# Design review: a nanobody against ribonuclease 3

The target is ribonuclease 3 (rnc) from Chlorobium luteolum, an enzyme of the family that cleaves double-stranded RNA. All structures and outcomes here are computed predictions about the binding interface, not measurements.

Target sequence: MEPLWHKLSALPFFSSRPEKWEGSGAPPSLTAFIRSLFKGKALSLELYATALTHRSMVHDTTAPEITRSNQRLEFLGDSVLGLIISEYLYRRFPEGTEGELSSYRAKIVNGKSLAGFARNLDLGIHLIIGESADQQRIRTSTSTLADAFEALTGAIYLDRGLDAVREFIEEQIIDSPAFEAMVSTENNHKSRLIEHTQSHQLPPPVYTVLSEEGAEHEKTFTIEVSCNGRRLGRGTALRKKDAEQLAAEEAMGALERALTGDVAEDTPAPEETGRG

Starting nanobody (VHH): EVQLVESGGGLVQAGGSLRLSCAASGFTFSSHAVGWYRQAPGKQRVVVASIYSGGRERYPDSVKGRFTISRDNAKNTVYLQMNSLKPEDTAVYYCAKEIWSGRFYQHWGQGTQVTVSS

Predicted complex (target, then binder):
Amino acid sequence: MEPLWHKLSALPFFSSRPEKWEGSGAPPSLTAFIRSLFKGKALSLELYATALTHRSMVHDTTAPEITRSNQRLEFLGDSVLGLIISEYLYRRFPEGTEGELSSYRAKIVNGKSLAGFARNLDLGIHLIIGESADQQRIRTSTSTLADAFEALTGAIYLDRGLDAVREFIEEQIIDSPAFEAMVSTENNHKSRLIEHTQSHQLPPPVYTVLSEEGAEHEKTFTIEVSCNGRRLGRGTALRKKDAEQLAAEEAMGALERALTGDVAEDTPAPEETGRG
Amino acid sequence: EVQLVESGGGLVQAGGSLRLSCAASGFTFSSHAVGWYRQAPGKQRVVVASIYSGGRERYPDSVKGRFTISRDNAKNTVYLQMNSLKPEDTAVYYCAKEIWSGRFYQHWGQGTQVTVSS
């Protein structure tokens, strides 16, 4: 399916023309963009125009009628985005610690990430920027793009409520190609172990199911991971994928201890890597 | 109390069509995502269609183009139009109140059986 923003980016608009709000609402190309985000519904476009208004417009002598930028919507949108992402992470990782969830949220909602999502929308071409300001620099600025993404989130919230924000965030963040990497790198020990073997030019890790025990609804899986012929970790869990992550976690811990020279020579089987 | 009551299931021949309905109550229907899930014997319950309050629809590849979800907020009802049915579509179909469309649910209905014969 062709992304809707590709259709919008083909339209001739905004490249060198200042945007003014002459009391009639959003300009036509912005109107088409905003309507493309939500299927089939007319929207109040004033909020969205404000969300895309850079602070350089407030003091632009060519547009004295514009008295507010997107800063207040950014303020609101930052909180709304945090709430929605926190809700998602809470439900996605029910066994995640507060620290793990906070780390994921920080990766997702930081300025660099938000600017990336804004670029996927081609949001920079829709910004309303003061005529005297450096158009190209502002339209590509990480901070400007991140702020606009947050402000757009705030506008969606005010116009359509939380379910519409979830819809927007799902399409733009959750379903994006980069998202799983953001939530996997710190809690996906399997990925870390693969990276380790690749960086040392070793064969990929091999996972072996050692046992499956218990009743059907309480069946547990014990899985061992080996790297280059060495047995490095073992995990037990109700799901194979969870047992594999625990085995990889133990393996990463063992490798990290070996690298620092902190090897316990008489330590029995590592129950700490089997805790889930 | 949230209630979701499915109807419209039954026996249909392969290639046929069926329309499921789900009457919802006990929550603000128009501001929540809702979806249809199915569970075949011995398999996990999986999403087959979801719809946000703003109208964005989601379908897995296995049913895309054959199934259509719709909602009528005035009647607090969600529908699933199933066309070109195959025997592998045989399952109990459940309506759900969702938090994230197609990803997280809060409440299930009781289910309605759909059987597709060869």
């Amino acid at each position: 399916m062709e992304p809707l923003w590709h259709k919008l980016s083909a339209l001739p608009f905004f490249s060198s023309r200042p945007e003014k709000w002459e009391g009639s609402g959003a300009p036509p190309s912005l109107t088409a963009f905003i309507r493309s985000l939500f299927k089939g519904k007319a929207l109040s476009l004033e909020l969205y125009a404000t969300a895309l208004t850079h602070r350089s417009m407030v003091h632009d002598t060519t547009a004295p009628e514009i008295t507010r930028s997107n800063q207040r919507l950014e303020f609101l949108g930052d909180s709304v985005l945090g709430l929605i992402i926190s809700e998602y992470l809470y439900r996605r990782f029910p066994e995640g610690t507060e620290g793990e969830l906070s780390s994921y949220r920080a990766k997702i909602v930081n300025g660099k990430s938000l600017a990336g999502f804004a670029r996927n929308l081609d949001l920079g071409i829709h910004l309303i920027i003061g005529e005297s300001a450096d158009q190209q620099r502002i339209r590509t600025s990480t901070s400007t793009l991140a702020d606009a993404f947050e402000a757009l989130t705030g506008a969606i919230y005010l116009d359509r409520g939380l379910d519409a924000v979830r819809e927007f965030i799902e399409e733009q963040i959750i379903d994006s190609p980069a998202f799983e990497a953001m939530v996997s790198t710190e809690n996906n020990h399997k990925s870390r172990l693969i990276e380790h073997t690749q960086s040392h030019q070793l064969p990929p890790p091999v996972y072996t199911v050692l046992s499956e025990e218990g009743a059907e609804h309480e069946k547990t899986f014990t899985i061992e991971v080996s790297c280059n012929g060495r047995r490095l970790g073992r995990g037990t869990a109700l799901r194979k994928k969870d047992a594999e992550q625990l085995a990889a976690e133990e393996a990463m811990g063992a490798l990290e201890r070996a690298l620092t020279g902190d090897v316990a020579e008489d330590t029995p089987a590592p129950e700490e890597t089997g805790r889930g | 109390e949230v209630q979701l009551v499915e109807s419209g299931g039954g026996l249909v021949q392969a290639g046929g069509s069926l329309r499921l309905s789900c009457a919802a109550s006990g929550f603000t229907f128009s501001s929540h995502a809702v979806g249809w899930y199915r569970q075949a014997p011995g398999k996990q319950r999986v999403v087959v269609a979801s719809i946000y309050s703003g109208g964005r629809e989601r379908y897995p590849d296995s049913v895309k183009g054959r199934f259509t979800i719709s909602r009528d907020n005035a009647k607090n009802t969600v529908y699933l139009q199933m066309n070109s049915l195959k025997p592998e579509d045989t399952a109990v179909y459940y309506c759900a109140k969702e938090i994230w469309s197609g990803r997280f649910y809060q409440h299930w209905g009781q289910g309605t059986q759909v059987t597709v014969s060869s």

Numbering runs sequentially along each chain and follows no antibody scheme.

The starting design sits on a helical face of the target. The binder's CDR2 meets an acidic stretch comprising target D163, E167, E170, E171 and D175, while the backbone of CDR1 residue A33 hydrogen-bonds to D163. In CDR3, W100 nestles among target I84, Y88, R166, I169, E170 and I174, with binder I99, R103 and F104 making contacts alongside.

## The CDR2 tyrosine

Binder Y52 lies against target R166, E167 and E170 and hydrogen-bonds to E170. With Y52H, the nanobody is predicted to bind far more loosely than the starting design. The mutant has no reliable placement on the target. Histidine's shorter side chain probably cannot reproduce both the packing and the reach of the tyrosine hydroxyl, and Y52 stays.

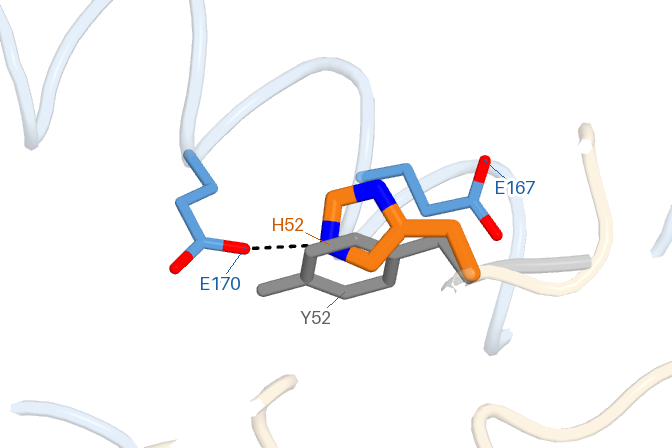
Y52H near target E167 and E170, with the old binder laid onto the new pose, the old side chain gray, the new one orange and target residues blue. The close-ups each come from a single predicted structure, whose polar contacts are dashed; the discussion ignores those that don't recur across predictions.

## The CDR1 edge

S31Y puts a large aromatic ring in place of a binder serine that only grazes target D163. Predicted binding is greatly diminished, and the mutation is dropped. No dependable pose emerges, so poor tolerance of bulk at this edge is only a guess.

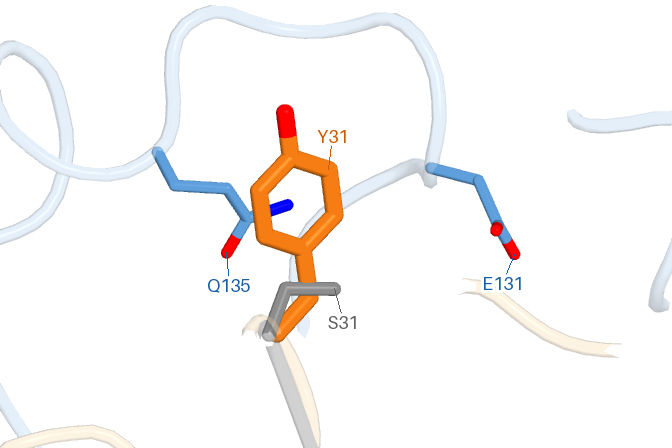
S31Y with target E131 and Q135, the old binder overlaid on the new pose.

S31N replaces the same peripheral serine with a small amide. After this change, the binder is expected to hold the target far more loosely than the starting design does. Its placement is again uncertain, and serine's marginal contact does not explain so large a loss. The starting design remains the best so far.

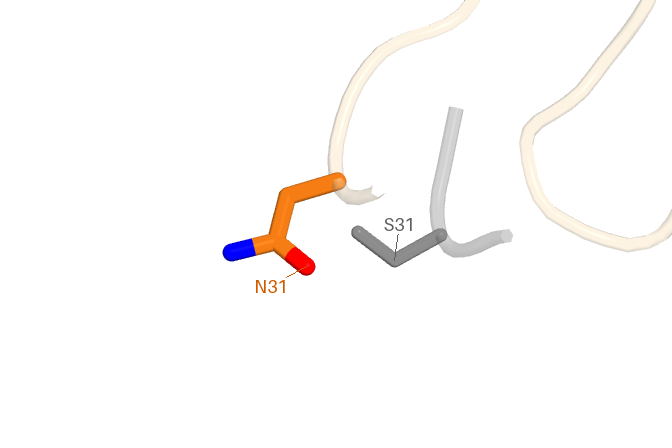
S31N, with no target residue close enough to be drawn.

S31D brings a negative charge to that position beside target D163. Its modelled binding is stronger than that of the starting design, making it the best design so far. D31 still only grazes D163, but binder W100 gains a hydrogen bond to target E87. The contrast with the similarly sized asparagine suggests that the carboxylate matters, perhaps indirectly, since the local contacts do not explain the gain.

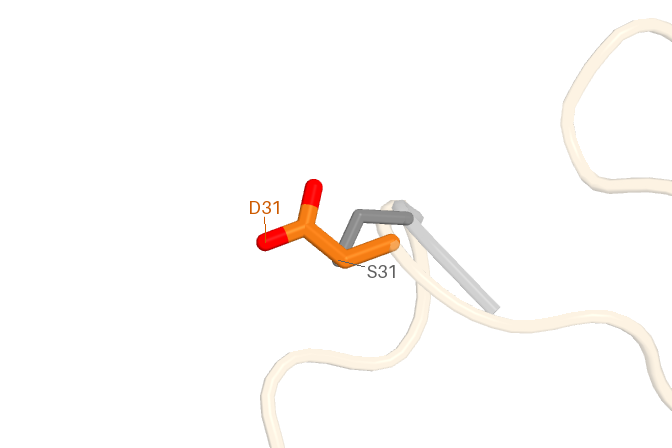
S31D, with the old binder laid onto the new pose and no target residue near enough to show.

## The arginines along the acidic helix

R56K changes a binder arginine that rests on target E167 and E171, forms salt bridges with E170 and D175, and makes a backbone hydrogen bond to E167. The mutant is predicted to bind slightly more tightly, so R56K is carried forward with S31D. K56 keeps only the packing against E167. Elsewhere, binder R58 gains a hydrogen bond to the backbone of target Q198, and binder R103 settles against Q198 too. A small shift in seating may offset the lost salt bridges.

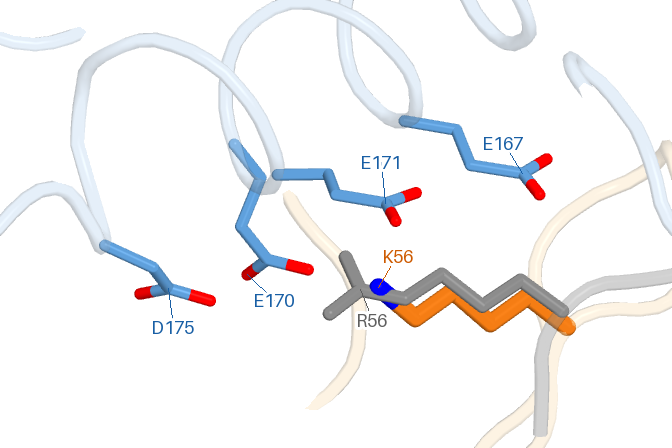
R56K with target E167, E170, E171 and D175.

R58Q/R103S removes two positive charges from the binder. R58 pairs with target E170, bonds to the Q198 backbone and leans on Q201. R103 pairs with target E170 and D175 and makes a backbone hydrogen bond to Q198. Computed binding is greatly diminished, and the pair is discarded. The mutant cannot be placed with confidence. Lost charge complementarity is a likely cause, though neither mutation can be singled out.

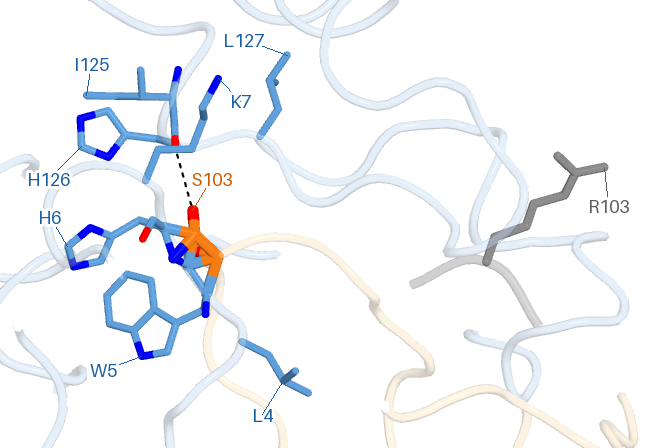
R103S with target L4, W5, H6, K7, I125, H126 and L127, the old binder overlaid on the new pose.

D31K/R58F reverses the charge of binder D31, which skims target D163 and R166, and replaces the arginine that engages E170, Q198 and Q201. After these changes, the binder is predicted to hold on more loosely than the best design so far, and neither is kept. K31 hardly reaches D163, and F58 finds no lasting partner. Framework residues V46, V47 and P60 lose their contacts with target P203 and Q201. Binder K56 gains bonds to target E167 and D175, and binder R103 to target Y88, apparently without making up the difference. A phenyl ring may be ill suited to this polar spot, but D31K could also contribute.

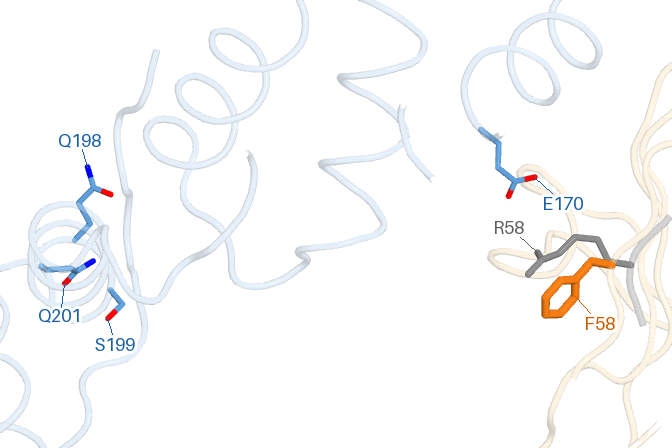
R58F with target E170, Q198, S199 and Q201.

## The CDR2 turn and its neighbours

D31K/G54N combines the same charge reversal with an amide at binder G54, which only brushes target K39, K41 and E167. This mutant's predicted binding is far weaker than that of the best design so far, and it is set aside. The nanobody adopts a different pose, with N54 against target K39 and K31 just reaching E167. The turn may need glycine's flexibility, or lysine may be unfavorable at position 31, as both mutants carrying it fare worse.

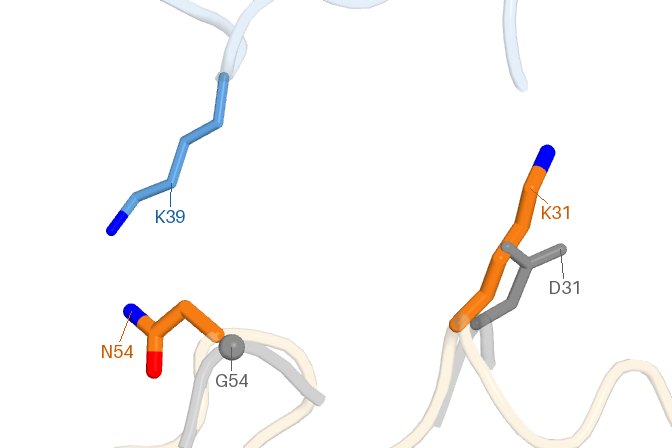
D31K/G54N with target K39, the old binder laid onto the new pose.

S53T adds a methyl group to a binder serine that sits against target D163 and hydrogen-bonds to it through both backbone and side chain. The mutant is predicted to bind far more loosely, so S53 stays. No trustworthy pose is found. Threonine retains the hydroxyl, but its branch may crowd a closely fitted pair of bonds.

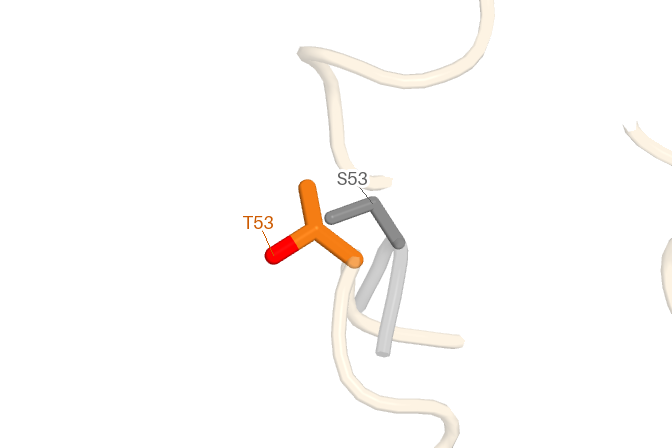
S53T, with the old binder overlaid on the new pose and no target residue within drawing range.

H32Y/R58K enlarges a binder histidine that scarcely meets target D163 and swaps the arginine contacting E170, Q198 and Q201 for lysine. Modelled binding is enhanced, and both mutations join S31D/R56K in the best design so far. Y32 remains at the margin. K58 keeps the E170 salt bridge and the Q201 packing but gives up the bond to Q198, while binder R103 gains a hydrogen bond to target Y88. Retaining the charge may explain why lysine is tolerated at 58, though the gain cannot be assigned to either mutation alone.

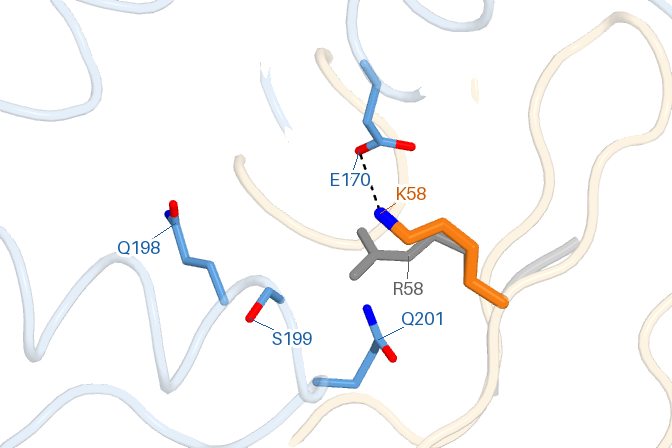
R58K with target E170, Q198, S199 and Q201.

## CDR3 and the centre of the interface

Binder I99 lies against target E87, R91 and R166. After I99D, the nanobody is expected to hold the target far more loosely than the best design so far, and isoleucine is retained. The mutant has no well-defined pose. Although two target arginines are nearby, this position probably relies on nonpolar packing along their side chains. Aspartate would also be costly to bury and could be repelled by E87.

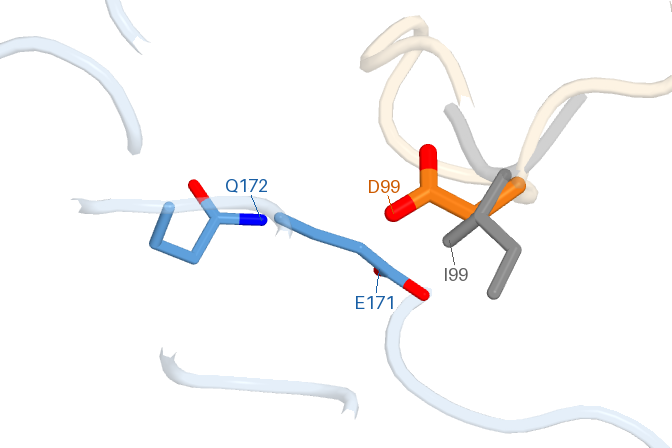
I99D with target E171 and Q172, the old binder laid onto the new pose.

Y32H/R103H restores histidine at the margin near target D163. It also replaces the binder arginine that forms salt bridges with target E170 and D175 and hydrogen bonds with Y88 and Q198. This mutant's computed binding is far weaker, and it is not kept. H32 still only grazes D163, and H103 makes just a hydrogen bond to E170. Binder K56 switches its salt bridge from E170 to E171, and binder I99 gains a backbone hydrogen bond to target R166. Histidine, shorter and mostly neutral, plausibly cannot sustain the arginine's network, although the reversion at 32 may share the cost.

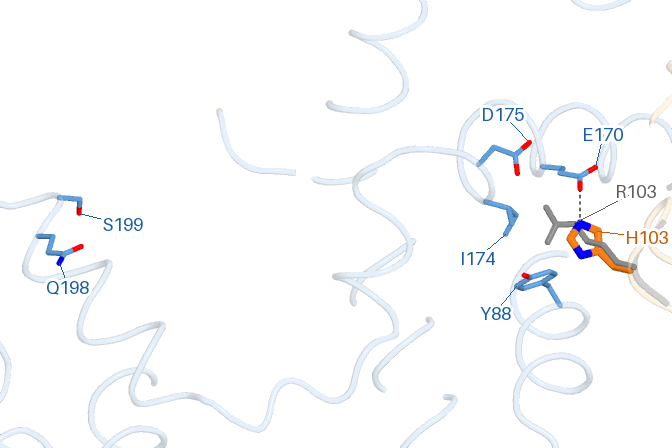
R103H with target Y88, E170, I174, D175, Q198 and S199.

Y52N removes the binder ring that now covers target D163, R166, E167 and E170, along with its hydrogen bond to E170. The mutant is predicted to bind far more loosely and is dropped. As with histidine, its position on the target is unresolved. Together, the two results suggest that a polar group is insufficient here without tyrosine's length and surface.

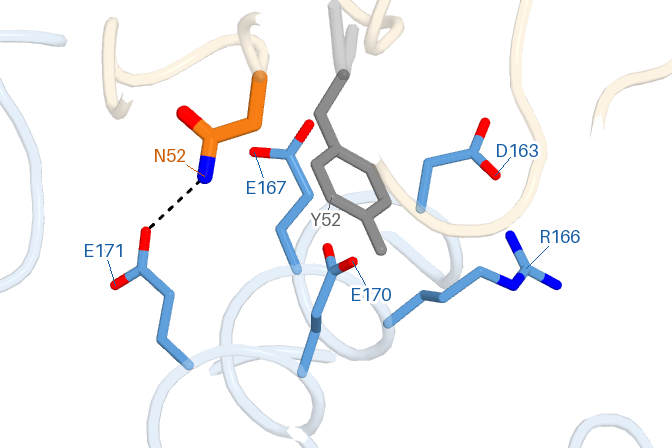
Y52N with target D163, R166, E167, E170 and E171.

R103Q/F104S neutralizes the binder arginine paired with target E170 and D175 and removes a ring resting on target Y88, R91, R92 and Q198. Predicted binding is greatly diminished, leaving the best design unchanged. No convincing arrangement of the complex emerges. The loss of charge pairing, aromatic packing or both is the likely reason.

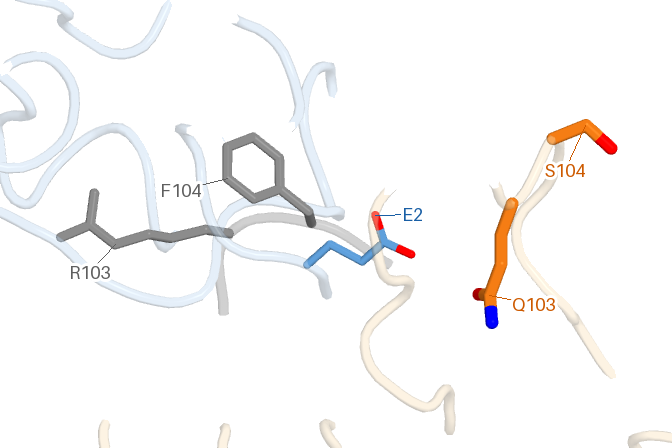
R103Q/F104S with target E2, the old binder overlaid on the new pose.

## The whole interface

The best design overall is S31D/H32Y/R56K/R58K. Its predicted binding is far better than that of the starting design, and its interface is modelled with moderate confidence.

Final sequence: EVQLVESGGGLVQAGGSLRLSCAASGFTFSDYAVGWYRQAPGKQRVVVASIYSGGKEKYPDSVKGRFTISRDNAKNTVYLQMNSLKPEDTAVYYCAKEIWSGRFYQHWGQGTQVTVSS

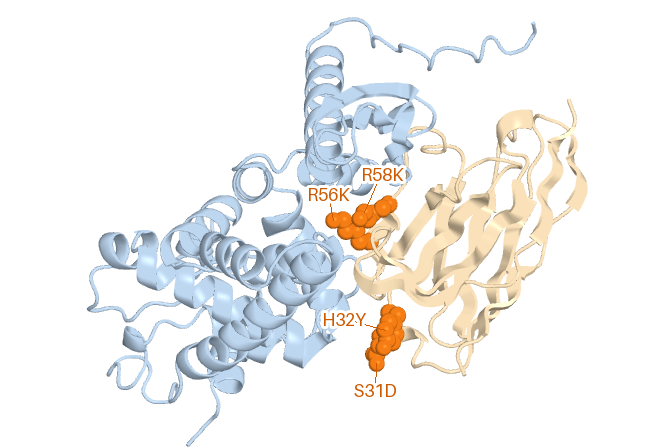
The final complex, with the target pale blue, the binder pale orange and the side chains of S31D/H32Y/R56K/R58K as orange spheres.

The predictions favor a binder that combines nonpolar packing around target Y88 and R166 with positive charge facing E170 and D175. Binder I99, W100 and F104 supply the packing, although W100's role is inferred from contacts alone. The acidic stretch is best met by tyrosine at 52, a small hydrogen-bonding serine at 53, lysines at 56 and 58, and a long-reaching arginine at 103. At the rim, binder E57 pairs with target K39, and the framework rests on target Q201 and P203. In CDR1, the predictions favor aspartate at 31, for unclear reasons, and tyrosine at 32 in the company of K58.

They disfavor smaller polar residues at 52, threonine at 53, aspartate at 99, and tyrosine or asparagine at 31. On the less direct evidence of double mutants, they also argue against losing the positive charge at 58 or 103, replacing G54 or F104, and placing lysine at 31.